User: The target is a transcriptional regulator of the IclR family from Haloterrigena turkmenica, and the binder is a 74-residue minibinder.
Target sequence: MTLRQYTLIHASAVGKAVLAENPMEYVHDIIEGLRRHTQNTLTDRKTLLEELKKIREWGYATTDGESRDGIQAAARVVQGSNQGALGSISIYGPTYNFPSYEIVAETLLPAVDELEEEIRSRWKKEL
Starting binder: MISPEELFDLMLKEVLPMARKLKEGQGLQFQILVYDPKKKRLITIPISLPPEDEEEMEREAAEARRRFEEKLKQ

A model of the two together, with the target as the first chain:
């Protein structure tokens, strides 16, 4: 039996990518606390908000050992046309051989762009 | 509007081909935002596909689909 690990929203790349795109009013409903999982977990709300601003500027989120020691990740939010953020997609792996975040994003971003285009195409008439 | 179930299937469709491009030890994760009318707020549902070969990742995805549907009913 394979156990799935839950990723805390402030400590995972997928979670930070989503938080970065949400209005402030929804951030409080999503965040249930800033529990520390590793020495690298962002547990200060001000520090987290500064990170979210950087994520908006970059267009993707990253983590370096923030939910599990030795694991890095990069994630991109999935936007709906008129629905706002719908979710996010991430690549993760061990730090010792993880490529630069820019290289990982080269795989990730086109996949998310394609998904967003398909969402627009399927639901275009509803607009 | 896209439903959570439709979004899950589209995300998986995009994500599984990425598995062929991953390096050893790399996995995939995604999250879907779902409105919960009982709590009157958005919640996140995380889905992880661990580093496996394509056949095992497809089996993990099927199990993830069942768990996702269970969470939608809560």
């Amino acid at each position: 039996m394979t156990l799935r690990q839950y990723t805390l929203i402030h400590a995972s790349a997928v979670g930070k990518a989503v938080l970065a795109e949400n209005p402030m009013e929804y951030v409080h409903d999503i965040i249930e606390g800033l529990r520390r999982h590793t020495q690298n977990t962002l547990t200060d709300r001000k520090t987290l908000l500064e990170e979210l601003k950087k994520i908006r500027e970059w267009g993707y989120a990253t983590t370096d050992g923030e939910s599990r020691d030795g694991i890095q990740a990069a994630a991109r939010v999935v936007q709906g046309s008129n629905q706002g953020a719908l979710g996010s997609i991430s690549i993760y792996g061990p730090t010792y051989n993880f490529p630069s975040y820019e290289i990982v994003a080269e795989t990730l971003l086109p996949a998310v762009d394609e998904l967003e285009e398909e969402i627009r195409s399927r639901w275009k008439k509803e607009l | 509007m896209i439903s959570p179930e439709e979004l899950f299937d589209l995300m998986l469709k995009e994500v599984l081909p990425m598995a062929r491009k991953l390096k050893e030890g790399q996995g995939l994760q995604f999250q879907i935002l779902v409105y919960d009318p009982k709590k009157k707020r958005l919640i996140t549902i995380p889905i992880s596909l661990p580093p496996e070969d394509e056949e095992e990742m497809e089996r993990e995805a099927a199990e993830a689909r069942r768990r996702f549907e269970e969470k939608l009913k809560q």
Structures and outcomes alike are computed: each verdict on binding comes from how the interface of a predicted complex rates, not from a measurement. Take the design with Met1 to Ile and Met11 to Lys. What do the old residues do, and how does it fare?

Model: In the parent sequence, the binder's Met1 lies against the target's Gln83, and its backbone hydrogen-bonds to Glu126. Met11, on the first helix, nestles against Ile89 and Leu115. The double substitution is predicted to bind more weakly, and the pose shifts. Ile1 moves to Trp123; Lys11 still touches Ile89 and Leu115, adds Val78 and hydrogen-bonds to the backbone of Leu86. A likely reason is that a charged side chain sits poorly among greasy neighbors, though the two changes aren't separated. The parent stays.

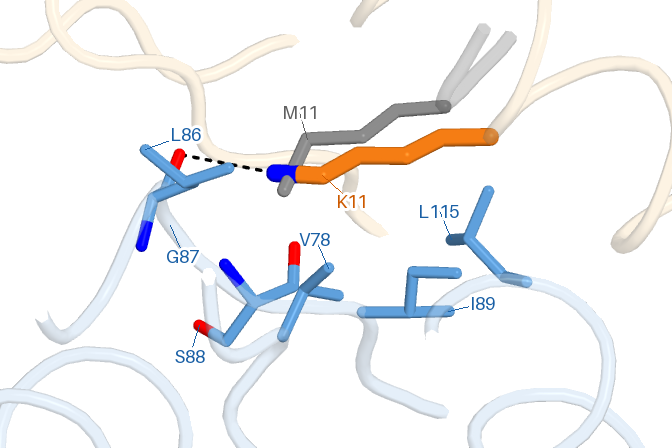
Met11 to Lys, with the old side chain gray, the new one orange, and the target's Val78, Leu86, Gly87, Ser88, Ile89 and Leu115 blue. Each close-up shows one of several predicted models, with close polar atoms joined by dashes; the discussion ignores those that don't recur across predictions.

User: Next, Lys13 to Leu with Lys71 to Arg. Lys13 is on the first helix, Lys71 on the second.

Model: Lys13 sits near the target's Arg122, like charge facing like, while Lys71 touches nothing steadily. One might expect relief from removing that clash, yet this design is predicted to bind more weakly. Neither Leu13 nor Arg71 gains a steady contact, and the binder's Met18 loses Ala111. The contacts don't really explain the drop, and the parent is unchanged.

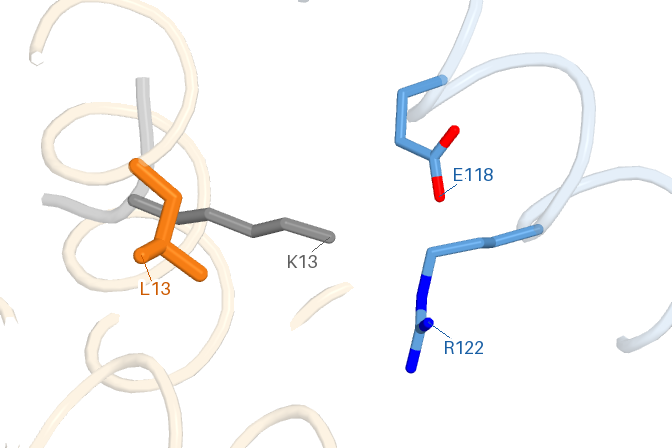
Lys13 to Leu, near the target's Glu118 and Arg122.

User: What about Leu42 to Ile, on the second strand?

Model: Leu42 has no steady contact with the target in the parent model. The substitution leaves predicted binding about the same, so it isn't adopted. Ile42 does pair backbone to backbone with the target's Met1 and rests on Met1, Leu3 and Tyr6. Elsewhere, however, the binder's Leu22 loses Ile91, which may offset the gain.

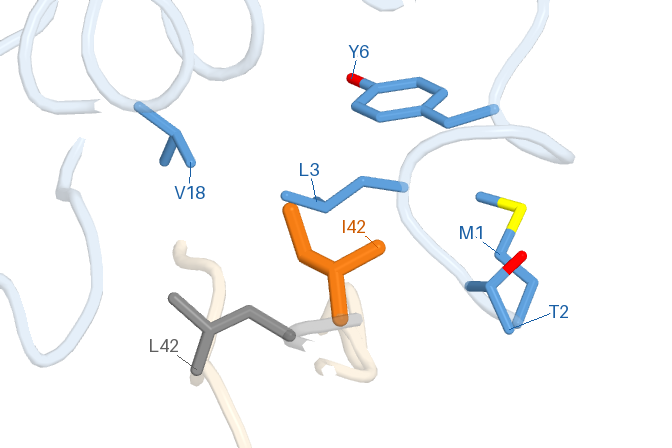
Leu42 to Ile, with the old binder laid onto the new pose, near the target's Met1, Leu3 and Tyr6.

User: Now Leu33 to Val on the first strand, together with Glu60 to Gln on the second helix.

Model: Leu33 reaches the target's Val18, Ala85 and Leu86, and its backbone pairs with Leu86. Glu60 touches nothing. Predicted binding barely moves, and the parent remains. Val33 keeps the backbone pairing and Leu86 but loses Val18 and Ala85, as a shorter side chain might; Gln60 still makes no contact. The retained pairing may be why so little changes.

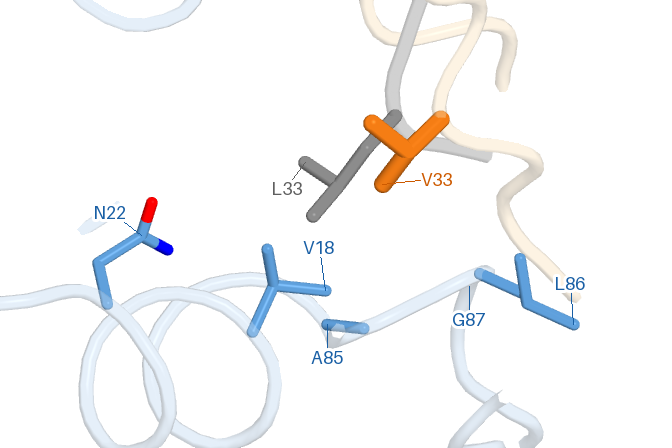
Leu33 to Val, near the target's Val18, Ala85 and Leu86.

User: And Met1 to His with Glu14 to Gln?

Model: Met1 is the residue beside Gln83, with its backbone bonded to Glu126. Glu14, on the first helix, leans on the target's Leu115 but faces Glu114, another negative charge. The pair is predicted to bind about as tightly as the parent, which therefore stands. His1 keeps Gln83 and loses the bond to Glu126. Gln14 hydrogen-bonds to Glu114 and to the backbone of Ala111, plausibly because it is no longer charged. With both changes made at once, the effect of each is unknown.

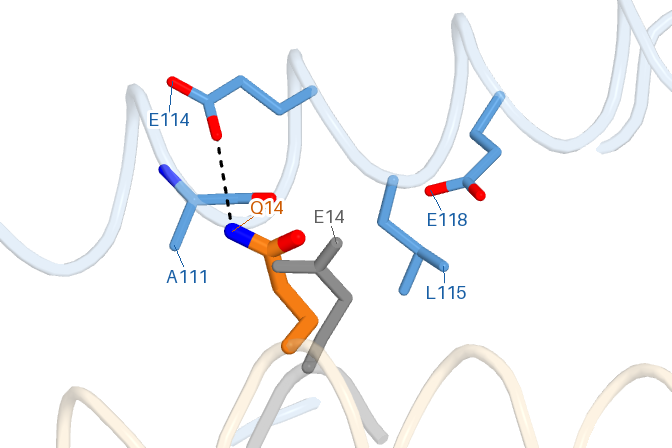
Glu14 to Gln, near the target's Ala111, Glu114, Leu115 and Glu118.

User: Suppose Glu14 becomes Asp instead.

Model: The starting point is the same: contact with Leu115, like charge near Glu114. Asp, too, is predicted to bind about equally well and isn't carried forward. It touches Ala111 and Leu115 but is still an acid beside Glu114, so the likely repulsion persists.

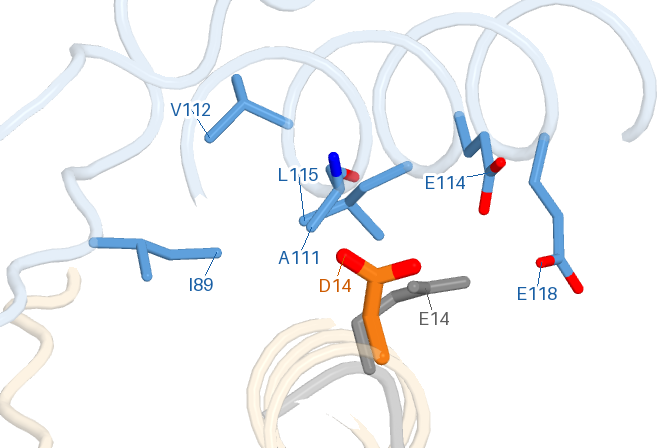
Glu14 to Asp, near the target's Ala111, Glu114 and Leu115.

User: Pro50 to Met, in the loop before the second helix?

Model: Pro50 only grazes the target's Tyr92. Swapping it makes no real difference to predicted binding, and the parent is kept. Met50 has no steady contact at all, so there is little at this position to gain or lose.

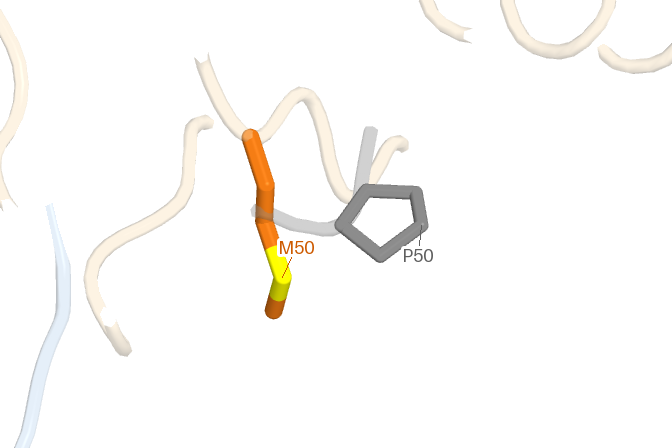
Pro50 to Met, with the old binder laid onto the new pose and no target residue close enough to be drawn.

User: Phe30 to Leu, on the first strand?

Model: Phe30 presses on the target's Ile89. The design with Leu is predicted to bind about as tightly, so the parent holds. Leu30 stays on Ile89, which suggests that this greasy spot accepts either an aromatic or a branched side chain. Around it, Met11 loses Ile89 and Leu22 loses Ile91, while the binder's Gln31 gains a hydrogen bond to Ser90.

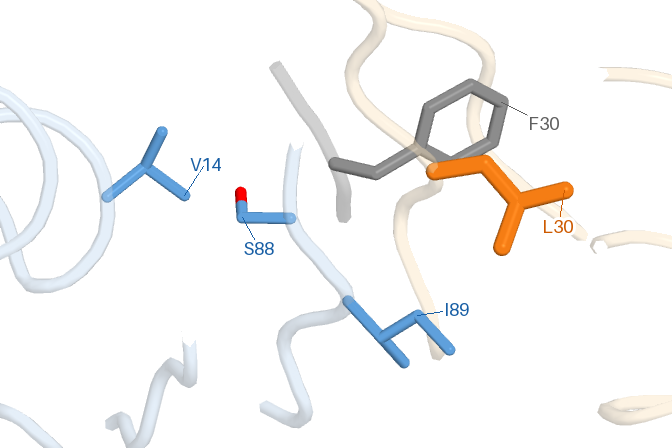
Phe30 to Leu, near the target's Val14, Ser88 and Ile89.

User: Val15 to Lys, with Arg41 to Leu?

Model: Val15, on the first helix, sits against Ile89; Arg41, on the second strand, touches nothing steadily. Together these substitutions are predicted to bind more weakly, and neither is kept. Lys15 has no steady contact, and Leu41 only grazes the target's Met1. The likeliest reading is that a charged residue can't replace Val against Ile89, but the pairing leaves that unproven.

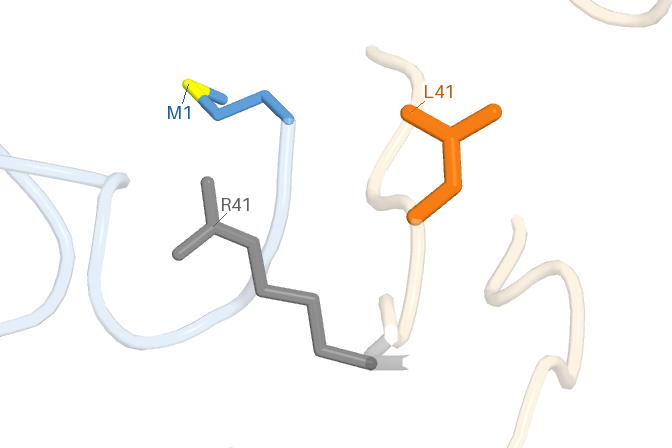
Arg41 to Leu, with the old binder laid onto the new pose, near the target's Met1.

User: Back to position 42: Leu42 to Ser.

Model: Leu42 still lacks a steady contact in the parent. Ser leaves predicted binding much where it was, and the parent carries on. Its backbone pairs with the target's Met1, and the binder's Glu6 picks up a hydrogen bond to Trp123, but Leu22 loses Ile91. A small polar side chain seems tolerated here.

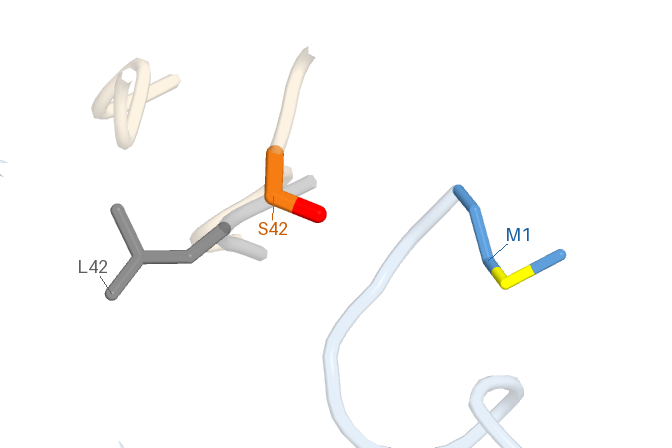
Leu42 to Ser, with the old binder laid onto the new pose, near the target's Met1.

User: Arg67 to Lys, on the second helix?

Model: Arg67 makes no steady contact with the target, and neither does Lys67. Predicted binding is about the same, and the parent is retained. The charge is preserved and the site lies off the interface, so a flat result is unsurprising.

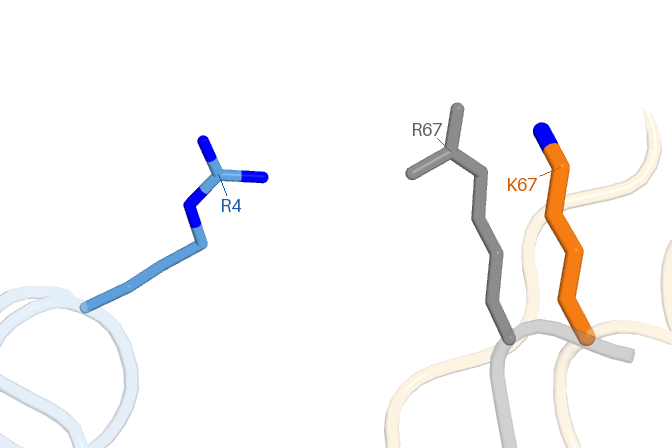
Arg67 to Lys, near the target's Arg4.

User: Glu24 to Trp, with Glu60 to Gln again?

Model: Glu24, in the loop after the first helix, just brushes the target's Asn97; Glu60 is out of contact. This design is predicted to be no tighter and no weaker to any clear degree, so the parent stays. Trp24 rests on Pro99 and its backbone bonds to Asn97, yet the binder's Met18 trades Ala111 for Thr107. The large aromatic finds a surface, but without a visible payoff.

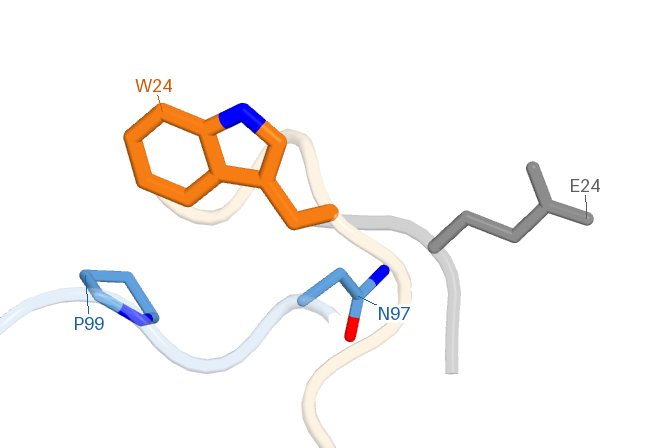
Glu24 to Trp, near the target's Asn97 and Pro99.

User: Leu42 to Asn?

Model: Once more the old side chain has no steady contact. Asn is predicted to bind about as tightly and isn't adopted. It touches nothing steadily either, while the neighboring Arg41 ends up near the target's Arg4, like charge by like.

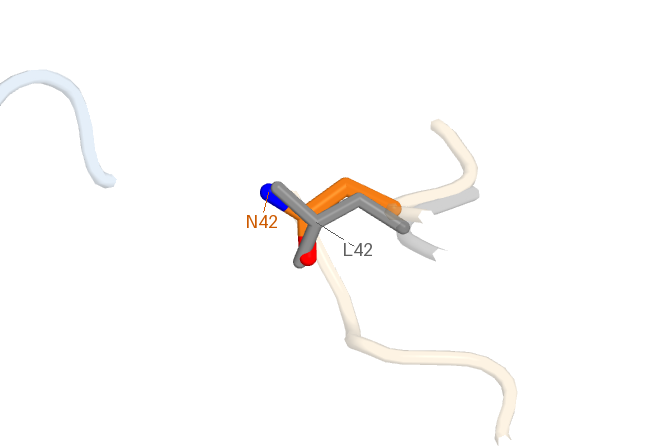
Leu42 to Asn, with the old binder laid onto the new pose and no target residue close enough to be drawn.

User: Leu49 to Asn, in the same loop as Pro50?

Model: Leu49 merely skims the target's Tyr92. With Asn, the design is predicted to bind more tightly, and it becomes the new parent sequence. Asn49 itself makes no steady contact. Elsewhere, Ile2 gains Leu86 and Glu6 a hydrogen bond to Trp123, while Met18 loses Leu108 and Leu22 loses Ile91. The contacts don't settle the cause; perhaps a polar residue simply suits an exposed loop better.

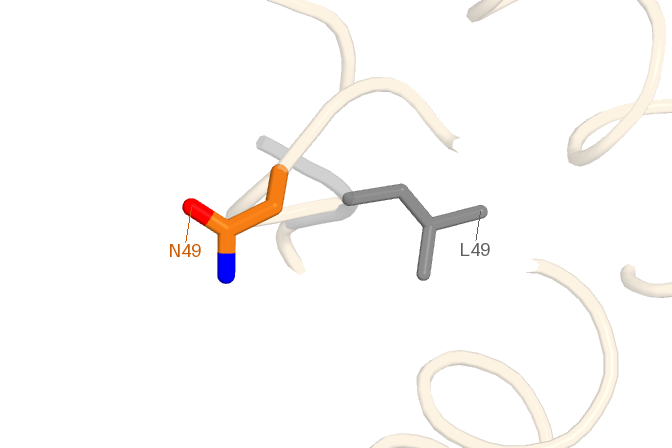
Leu49 to Asn, with the old binder laid onto the new pose and no target residue close enough to be drawn.

User: On that parent, Glu14 to Gln and Lys40 to Val.

Model: Glu14 now touches Ala111 and Leu115, still near Glu114. Lys40, on the second strand, pairs backbone to backbone with the target's Leu3, lies against Leu3 and Tyr26, and hydrogen-bonds to Asn22. The double substitution is predicted to bind more tightly, so both changes join Asn49 in the parent sequence. Gln14 hydrogen-bonds to Glu114 and keeps Ala111; Val40 keeps Leu3 and the pairing but gives up Asn22 and Tyr26. Eased repulsion at 14 and a greasy match at 40 are both plausible, and the result can't be assigned to either.

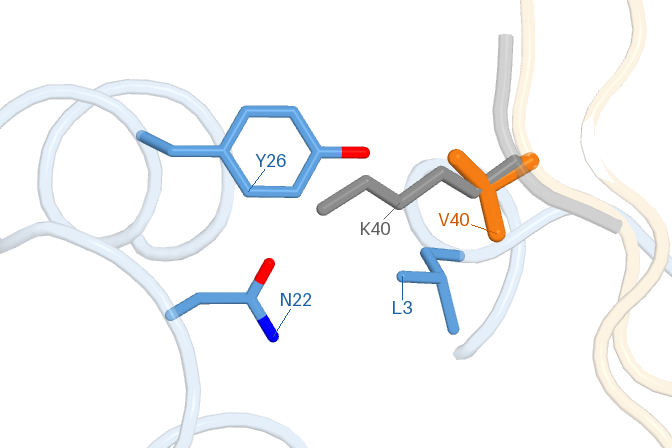
Lys40 to Val, near the target's Leu3, Asn22 and Tyr26.

User: Glu6 to Asp, on the first helix?

Model: In this parent, Glu6 forms a salt bridge with the target's Arg122. Asp is predicted to bind about equally well, and the parent is unchanged. The shorter acid loses the salt bridge and rests on Trp123 instead, which may compensate.

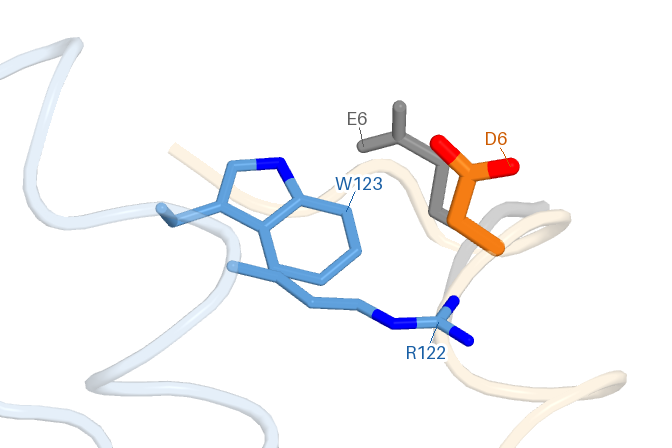
Glu6 to Asp, near the target's Arg122 and Trp123.

User: Gly25 to Leu with Tyr35 to His?

Model: Gly25, in the loop before the first strand, brushes the target's Tyr92, Gly93 and Pro94. Tyr35, on that strand, hydrogen-bonds to the backbone of Ala85. This design is predicted to bind more weakly, and the parent stands. The pose shifts: Leu25 settles on Ile91, and His35 keeps Ala85 while adding Leu3 and Val18. But Gln14 loses its bond to Glu114, and Met18 loses Ile89 and Ile91. Those losses probably outweigh the gains, though which change causes them is unclear.

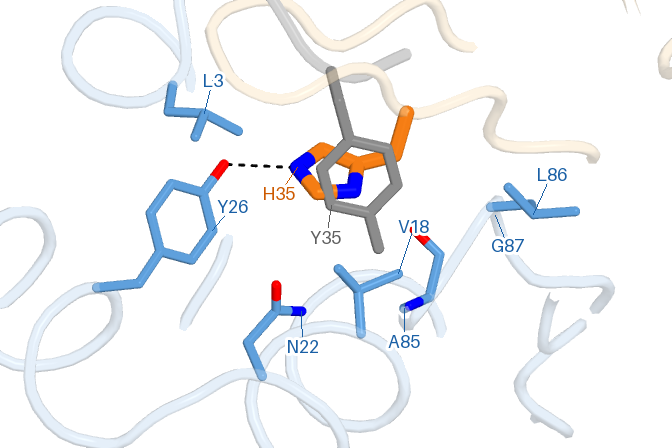
Tyr35 to His, with the old binder laid onto the new pose, near the target's Leu3, Val18, Ala85 and Leu86.

User: Which design is best overall, and what does this target want from a binder?

Model: The best is the parent sequence with Glu14 to Gln, Lys40 to Val and Leu49 to Asn, predicted to bind much more tightly than the starting binder.
Best design: MISPEELFDLMLKQVLPMARKLKEGQGLQFQILVYDPKKVRLITIPISNPPEDEEEMEREAAEARRRFEEKLKQ

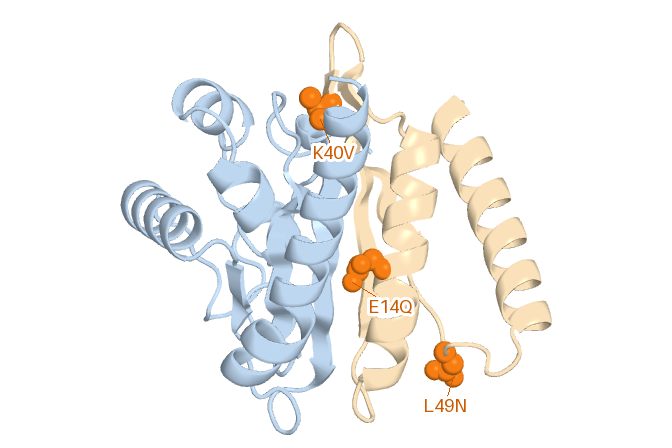
The whole complex, target pale blue and binder pale orange, with the side chains at positions 14, 40 and 49 as orange spheres.

The predictions favor a greasy face on the binder's first helix: Leu7 on the target's Leu86, Met11 on Leu115, Val15 on Ile89, and Met18 on Ile89, Ile91 and Ala111. Lys at 11 or 15 is best avoided, although each was modelled only alongside another change. The first strand should stay free to pair its backbone with Leu86, Ser88, Ser90 and Tyr92, with a greasy residue at 30, Phe or Leu, against Ile89.

At the edges, polarity matters. An acid at 6 suits the neighborhood of Arg122 and Trp123. At 14, near Glu114, uncharged Gln is a sensible choice, but its benefit appears only together with Val40, which meets Leu3. Asn at 49 is the one helpful change seen alone, for reasons the contacts leave open. Positions 42, 50 and 67 look tolerant, so they offer little leverage. Lys13 to Leu and Gly25 to Leu are poor bets, each seen only in a weaker pair. A new contact is no guarantee of tighter predicted binding, especially if the pose shifts to make it.